Designing a minibinder against ribosomal protein bS6

The target was bS6, a protein of the bacterial small ribosomal subunit, and the binder was a 64-residue miniprotein.

Target sequence: MERKYEGCFLLKTELTDEENEQEISFIEGQISNNGGKIVNNEIWGKKYLAYPIKKKTEAFYYFVYFTALPDSLALITEGLRRRENILRYLFLQRKRFPDLEKKEQV

Starting binder sequence: QNIKDMSSDEIEELVKKKFPEVYKEMLKVYGEDDDVKFVYPGDMTEKELEVMLLIFIEKRKAKQ

This is the structural model for those sequences.
């Protein structure tokens, strides 16, 4: 039925804060508008990469936790393919969301 | 090598073979109480996959 996903997005570090917010809002909109439900996110900001990606040695790290039908992932990601500011992304399907209880406990 | 269009099972086997230490660490930080499945809706190389998996490992360790 619905599946639990943990997504990692790497954005360019050359973006302004406003541009970062725009990309994050776009990512979240693609999830929400295509049948996904966002549970939480984490913004880690600018960090080094262990190996260059698209010749970049740093990226802006953004994580999102969401539920969606497996068929919805194709719809969610279709619009993401054209976003030049997104370097790479990867999703893990999880049995349960990790450690999110600390944010929802109180 | 680009991993586009590989299934989750194919990607798992690739990681076991090419990045065995990363695979072991993924199992250690996720494995026994979480049935993690790799999902790749995008275009990346094997080396880029290793980088992304290292990021997930770092994140999981920070929460422990």
């Amino acid at each position: 039925m619905e599946r639990k996903y943990e997504g990692c997005f790497l954005l360019k570090t050359e973006l302004t804060d406003e541009e970062n917010e725009q990309e994050i809002s776009f990512i979240e909109g693609q999830i929400s508008n295509n049948g996904g439900k966002i549970v939480n996110n984490e913004i880690w900001g600018k960090k080094y990469l262990a190996y260059p990606i698209k010749k970049k040695t740093e990226a802006f790290y953004y994580f999102v936790y969401f539920t969606a039908l497996p068929d919805s992932l194709a719809l969610i990601t279709e619009g993401l393919r054209r976003r030049e500011n997104i370097l790479r992304y990867l999703f893990l399907q999880r049995k349960r969301f990790p450690d999110l209880e600390k944010k929802e406990q109180v | 090598q680009n991993i586009k269009d590989m299934s989750s099972d194919e990607i798992e086997e690739l990681v076991k073979k090419k990045f065995p230490e990363v695979y072991k660490e993924m199992l250690k930080v996720y494995g026994e109480d979480d049935d993690v499945k790799f999902v790749y809706p995008g275009d990346m190389t094997e080396k880029e996959l290793e980088v992304m998996l290292l990021i997930f490992i770092e994140k999981r360790k920070a929460k422990q």

The site lay across the target's β-sheet. It included a largely nonpolar surface formed by Cys8, Leu10, Tyr61, Phe63, Leu90 and Leu92, with charged residues such as Glu6, Glu42, Arg88 and Arg94 around it. The starting binder laid its third helix over this surface and paired a short strand with the target's backbone at Phe91 and Gln93.

All structures and binding effects described here were computed, and none was measured in an experiment. Each step altered the template, meaning the best binder so far, and was judged against it.

The first step, Asp33→Ser + Asp34→Tyr, left predicted affinity about the same. In this binder loop, Asp34 had formed a salt bridge with the target's Arg94 and a hydrogen bond to the backbone of its Lys95. The tyrosine made no lasting contact, and Ser33 only grazed target Arg96. The lost polar contacts apparently mattered little or were offset elsewhere. The template was kept.

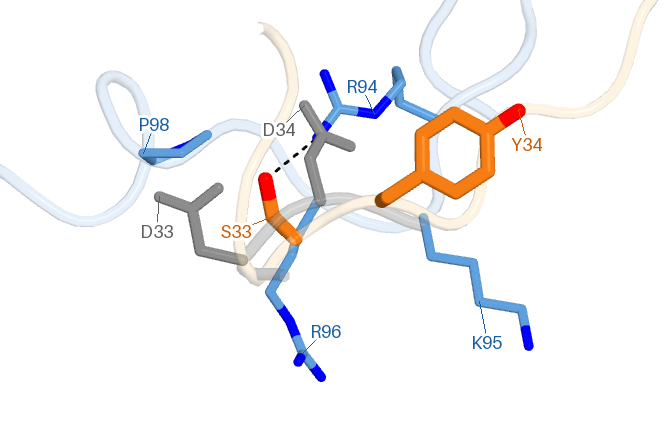
Asp33→Ser + Asp34→Tyr near target Arg94, Lys95 and Arg96, with old side chains in gray, new ones in orange and target residues in blue. Throughout, dashed lines are the polar contacts of just the one model drawn; the text follows the consensus of the predictions, so the two can differ.

Asp43→Glu + Glu48→Asp was predicted to be harmless, though no gain. Binder loop residue 43 hydrogen-bonded to the target's Arg88 through its backbone, which either acid could do. In the third helix, the shorter Asp48 still touched target Ile53 and formed the salt bridge with Arg88. With the same contacts on offer, the template stayed as it was.

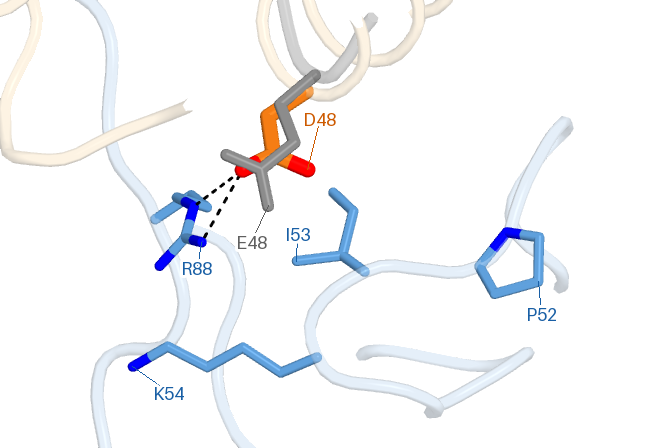
Glu48→Asp beside the target's Ile53 and Arg88.

With Gly42→Ser, the modelled interface improved. The glycine, in the loop after the binder's strand, had hardly reached the target's Tyr89. Serine rested against target Arg88 and Tyr89 and bonded to the Tyr89 backbone through both its main chain and its side chain. A small hydroxyl group suits an exposed strand edge, and it probably helped extend the pairing between the proteins. This design became the template.

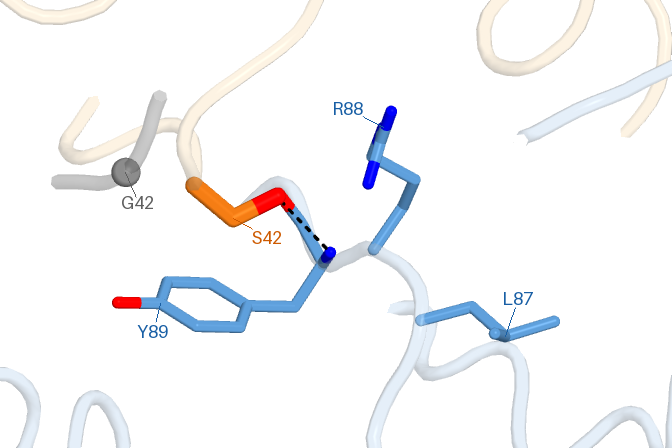
Gly42→Ser next to the target's Leu87, Arg88 and Tyr89.

Next came Pro41→Ala, and predicted affinity was lower. The binder's proline had lain against the target's Leu90, whereas alanine only brushed Tyr89 and Leu90. Binder Val39 also lost its side-chain contact with target Phe91. Proline supplies nonpolar surface and restricts the backbone, and either property may have helped seat this loop. The change was discarded.

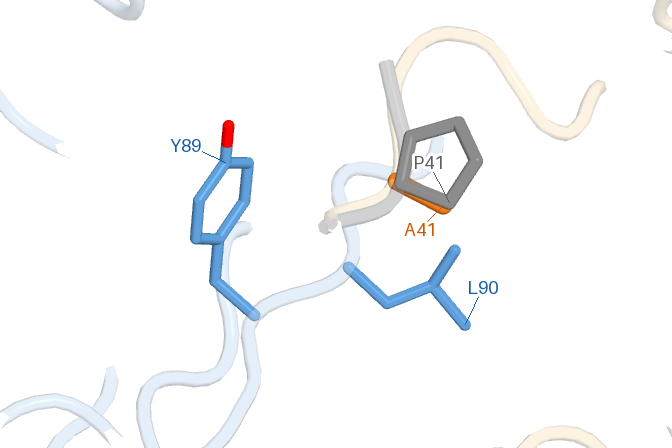
Pro41→Ala by the target's Tyr89 and Leu90.

Lys37→Asp, in the binder's strand, was computed to be unfavorable. The backbone hydrogen bond to the target's Gln93 survived, but the short aspartate could not lie along Gln93 as the lysine had. Binder Asp34 also lost some of its contact with target Arg94 and Lys95. The lysine's long chain seemed to contribute beyond strand pairing, and it was retained.

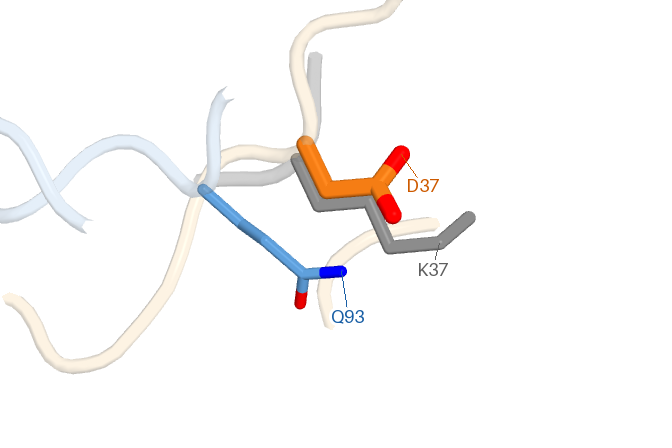
Lys37→Asp alongside the target's Gln93.

The pair Phe38→Met + Tyr40→Ala was predicted to stabilize the complex. Binder Phe38 had rested on the target's Leu92, which methionine touched only lightly. In the adjoining loop, Ala40 kept the tyrosine's contacts with target Leu73 and Phe91 but gave up Ala74 and Thr77. Meanwhile binder Val36 gained contact with target Arg94, and Val39 with target Leu73. Removing two bulky rings may have let the strand settle better, although neither change could be credited alone. Both entered the template.

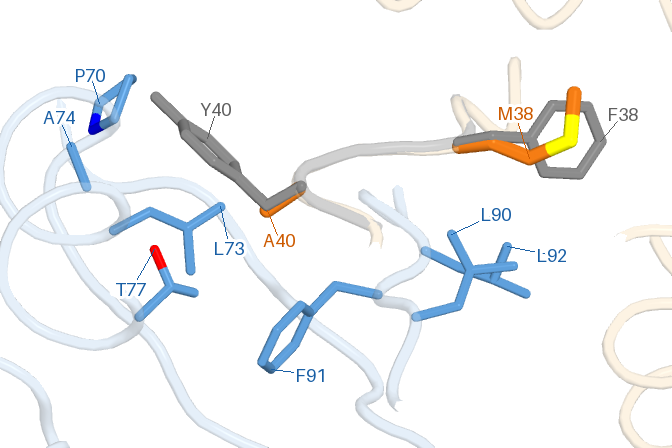
Phe38→Met + Tyr40→Ala among the target's Leu73, Ala74, Thr77, Phe91 and Leu92.

After Ile55→Val + Lys59→Asn, both in the third helix, the modelled interface deteriorated. Valine, one carbon shorter, still met the target's Tyr61 and Phe63 but no longer reached Leu10. Asn59 stayed against target Trp44 and Phe63 and hydrogen-bonded to Glu6, Trp44 and Tyr65, while the lysine's salt bridge to Glu6 disappeared. Poorer filling of the nonpolar surface was a plausible cause, but the two effects were not separated. Neither change was kept.

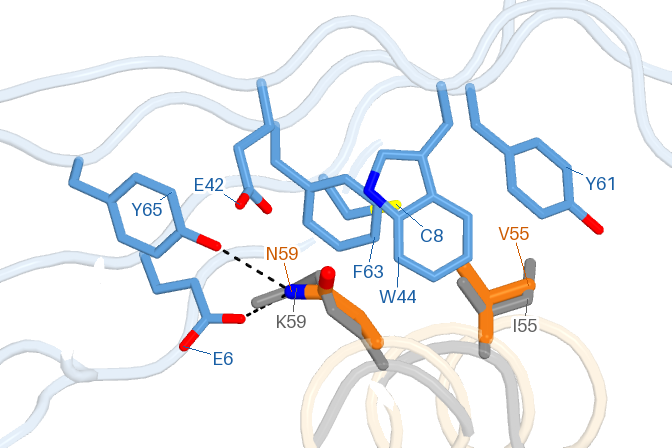
Ile55→Val + Lys59→Asn facing the target's Glu6, Trp44, Tyr61, Phe63 and Tyr65.

Pro41→Ala was then tried on the template carrying Met38 and Ala40, and it was predicted to be harmful. Once more, the proline's contact with the target's Leu90 dwindled to a light touch, and binder Ala40 came away from target Leu73. The same result in two backgrounds strengthened the case for proline, which remained.

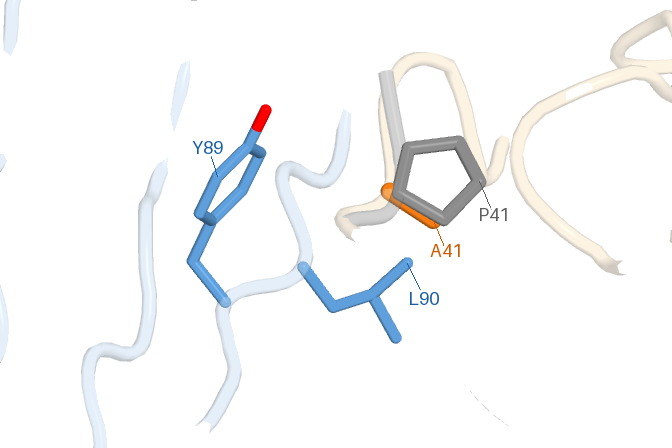
Pro41→Ala near the target's Tyr89 and Leu90.

Met38→Leu made no clear difference to predicted affinity. Methionine had skimmed the target's Leu90, Phe91 and Leu92, and leucine skimmed the latter two. Neither of these similarly sized nonpolar side chains engaged the target firmly from this strand position, which probably explains the indifference. Met38 stayed in the template.

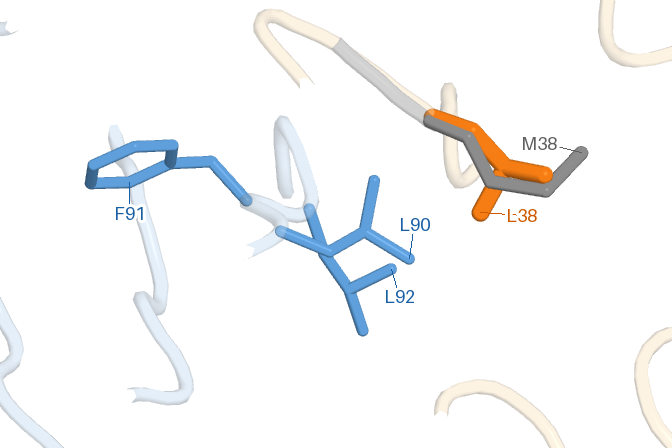
Met38→Leu over the target's Leu90, Phe91 and Leu92.

In the middle of the third helix, Met52→Phe was computed to be neutral. The ring covered the same target residues as methionine: Cys8, Leu10, Arg88, Tyr89 and Leu90. Elsewhere, binder Lys59 gained a salt bridge to target Glu42, while binder Met26 and Tyr30 lost contact with target Leu92. The patch evidently had room for an aromatic group without rewarding it, and methionine was retained.

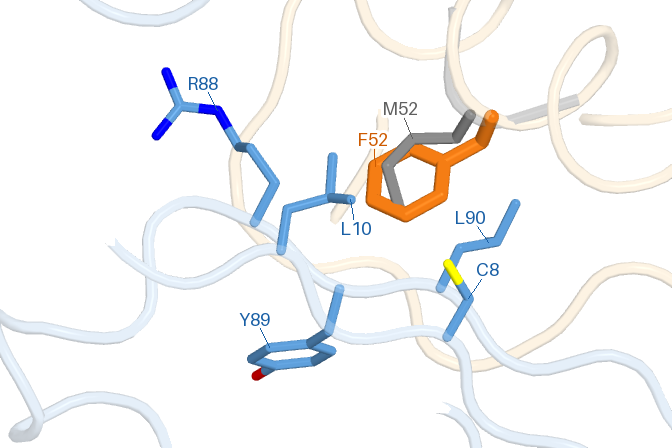
Met52→Phe against the target's Cys8, Leu10, Arg88, Tyr89 and Leu90.

Tyr30→Val + Asp34→Tyr was predicted to destabilize the complex strongly. From the binder's second helix, Tyr30 had reached the target's Leu92 and Arg94, but valine made no stable contact. Tyr34 touched Arg94 without the aspartate's salt bridge or its hydrogen bond to target Lys95, and binder Val36 lost both Leu92 and Arg94. Since Asp34→Tyr had been tolerated in the first step, albeit in another background, suspicion fell mainly on position 30. The pair was rejected.

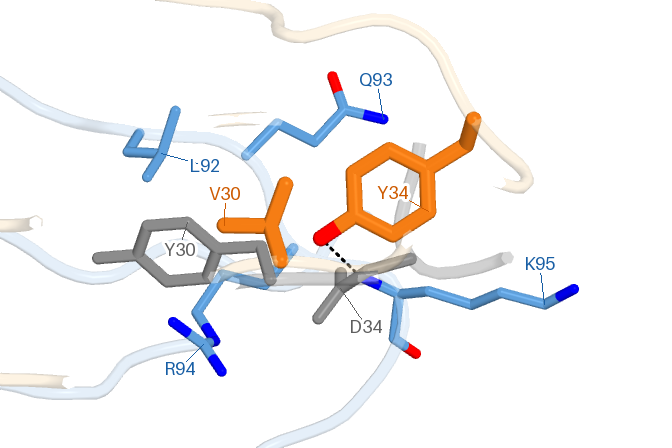
Tyr30→Val + Asp34→Tyr near the target's Leu92, Arg94 and Lys95, with the old binder laid onto the new pose.

Predicted affinity was much lower with Tyr30→Leu + Pro41→Lys. Leu30 made a backbone hydrogen bond to the target's Arg94 but did not reproduce the ring's packing against Leu92 and Arg94. Lys41, like alanine before it, made only glancing contact with target Tyr89 and Leu90. Both changes removed nonpolar contacts, so both may have contributed, and the template was unchanged.

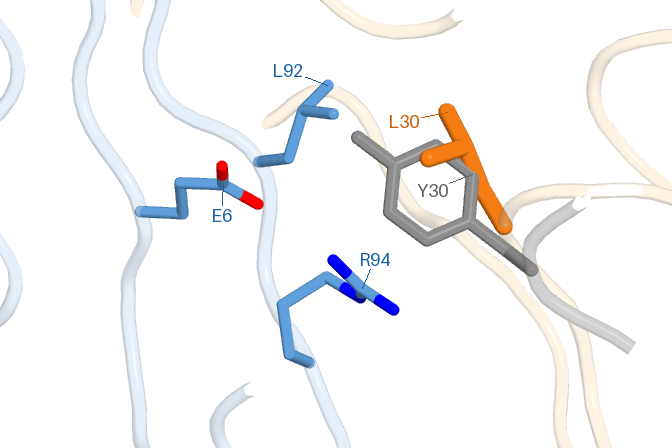
Tyr30→Leu beside the target's Glu6, Leu92 and Arg94.

With Ser42→Ile + Arg60→Asn, the modelled interface deteriorated sharply. Isoleucine touched the target's Tyr89 but lost the serine's hydrogen bonds and its contact with Arg88. The neighboring binder residues Ala40 and Pro41 also lost their packing. Asn60 removed a positive charge from near target Arg94, which in principle should relieve repulsion. Disruption of the loop by a bulky, branched residue was therefore the likelier cause, though it was not isolated. Both changes were dropped.

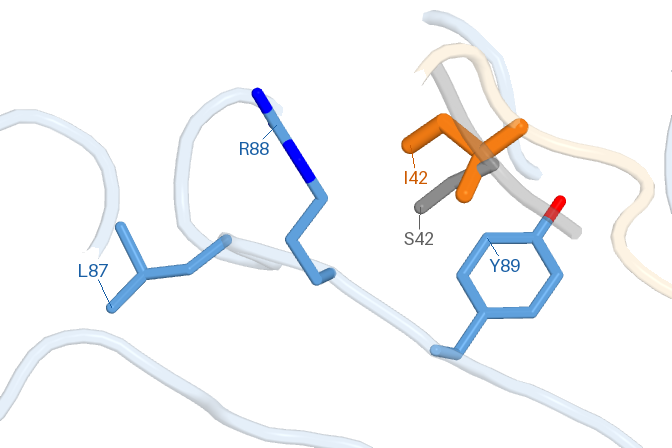
Ser42→Ile next to the target's Leu87, Arg88 and Tyr89.

Lys47→Ile + Ile55→Arg, in the binder's third helix, was computed to be unfavorable. Ile47 preserved the contact with the target's Tyr51. Arg55 kept target Tyr61 but left Leu10 and Phe63, reaching instead to the target's own Lys47 and the backbone of its Tyr48. A charged group is poorly suited to a nonpolar patch, and the new hydrogen bond probably did not repay the lost packing. The template was kept.

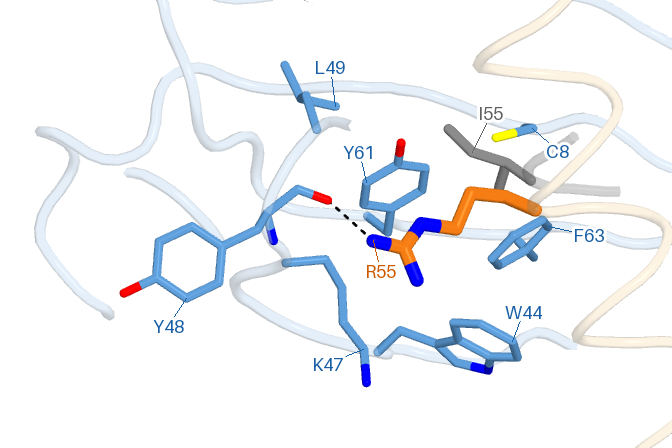
Ile55→Arg among the target's Lys47, Tyr48, Tyr61 and Phe63.

Tyr30→Val by itself lowered predicted affinity greatly. Valine again failed to reach the target's Leu92 and Arg94, and binder Asp34 lost its packing against Arg94. New salt bridges, from binder Lys59 to target Glu42 and from binder Arg60 to target Glu6, did not compensate. This single change was thus enough to cause a loss like that of the earlier pair, probably because a broad ring was needed to span the gap. Tyr30 stayed.

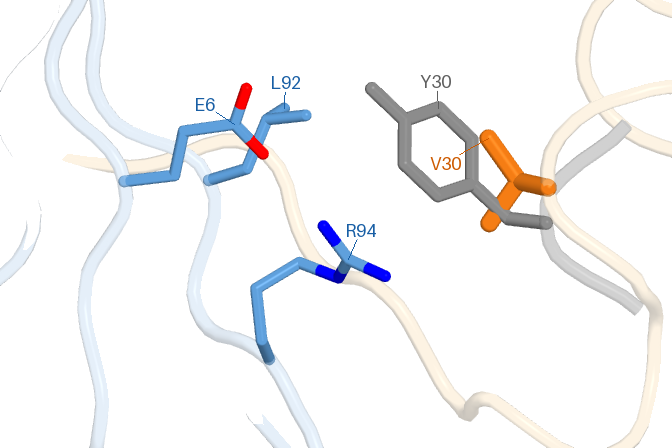
Tyr30→Val near the target's Glu6, Leu92 and Arg94.

The combination Lys47→Glu + Lys59→Gln was predicted to be harmful. Binder residue 47 lost its contact with the target's Tyr51. Gln59 remained against target Trp44 and Phe63 and hydrogen-bonded to Glu42 and Tyr65, but could not form the salt bridge with Glu6. This step could not show which loss mattered more, and neither change was carried forward.

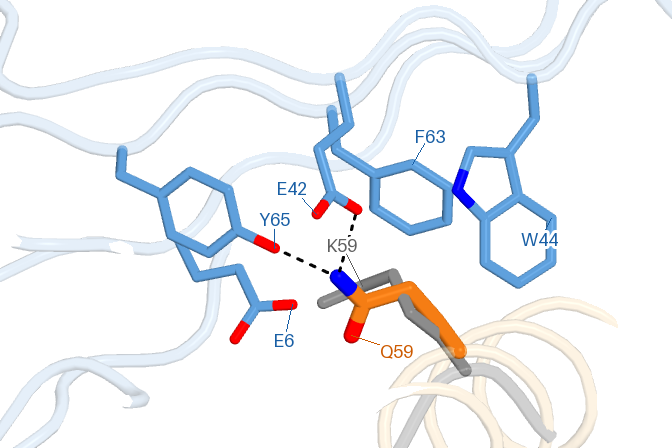
Lys59→Gln facing the target's Glu6, Glu42, Trp44, Phe63 and Tyr65.

Lys59→Val left the modelled interface about as good as before. Valine gave up the salt bridge to the target's Glu6 and the hydrogen bond to Tyr65, yet still lay against Trp44 and Phe63. A positive charge was thus dispensable here. The earlier losses with Asn59 and Gln59 may have come from the accompanying changes at 55 and 47, or from placing an amide against aromatic rings. With no gain, the lysine was retained.

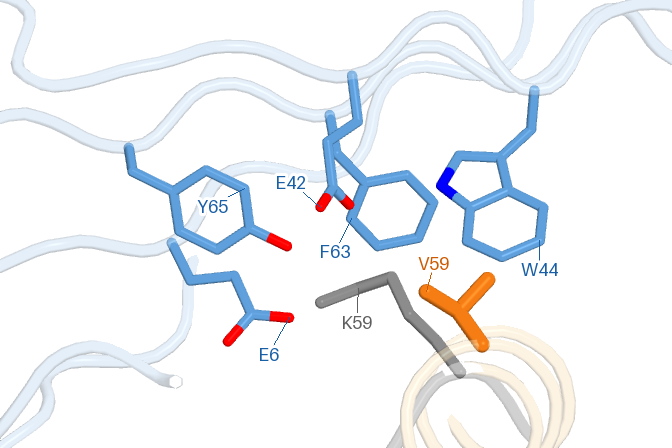
Lys59→Val by the target's Glu6, Glu42, Trp44, Phe63 and Tyr65.

For Asp35→Glu + Glu58→Ala, predicted affinity was higher. In the binder's loop, the longer Glu35 came faintly within reach of the target's Lys95 as well as Gln93. In the third helix, Ala58 gave up the glutamate's marginal contact with target Lys47. Elsewhere, binder Lys37 regained its packing along target Gln93 and binder Lys59 bridged to target Glu42, while Pro41 lost its contact with target Leu90. These small shifts did not clearly explain the gain or assign it to either change. Both were adopted.

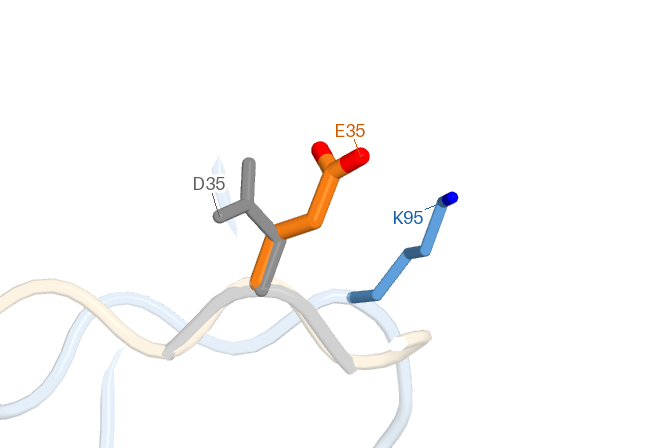
Asp35→Glu near the target's Lys95.

That design was the best overall, carrying Asp35→Glu + Phe38→Met + Tyr40→Ala + Gly42→Ser + Glu58→Ala. Its interface was modelled with confidence, and its predicted binding was far better than that of the starting binder.

Final binder sequence: QNIKDMSSDEIEELVKKKFPEVYKEMLKVYGEDDEVKMVAPSDMTEKELEVMLLIFIAKRKAKQ

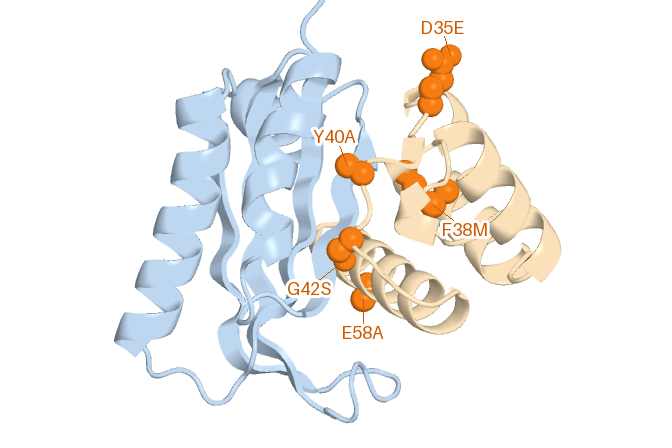
The final complex, with the target in pale blue, the binder in pale orange and the side chains that differ from the start as orange spheres.

Taken together, the predictions favored a binder that covered the target's sheet with nonpolar side chains and followed its exposed strand edge closely. Binder Tyr30, lying on target Leu92 and Arg94, was the clearest side-chain requirement. Along the edge, the preferred binder residues were a long Lys37 beside target Gln93, backbone pairing from Val39 to target Phe91, proline at 41, and a small hydrogen-bonding serine at 42 against target Tyr89. Methionine at 38 with alanine at 40 did better than two aromatic rings, and leucine served equally at 38.

In the binder's third helix, methionine or phenylalanine suited position 52, and Phe56 covered target Cys8, Leu90 and Leu92, although it was never varied. Isoleucine appeared best at 55, over target Leu10, Tyr61 and Phe63, judging from paired changes only. Position 59 accepted lysine or valine against target Trp44 and Phe63, and either acid at 48 reached target Arg88. Glu35 and Ala58 were favored as a pair.

The predictions argued against smaller aliphatic residues at 30, replacing Pro41, and aspartate at 37. More tentatively, they disfavored a bulky residue at 42, a shorter or charged one at 55, and glutamate at 47. Added salt bridges around the rim did not make up for lost packing.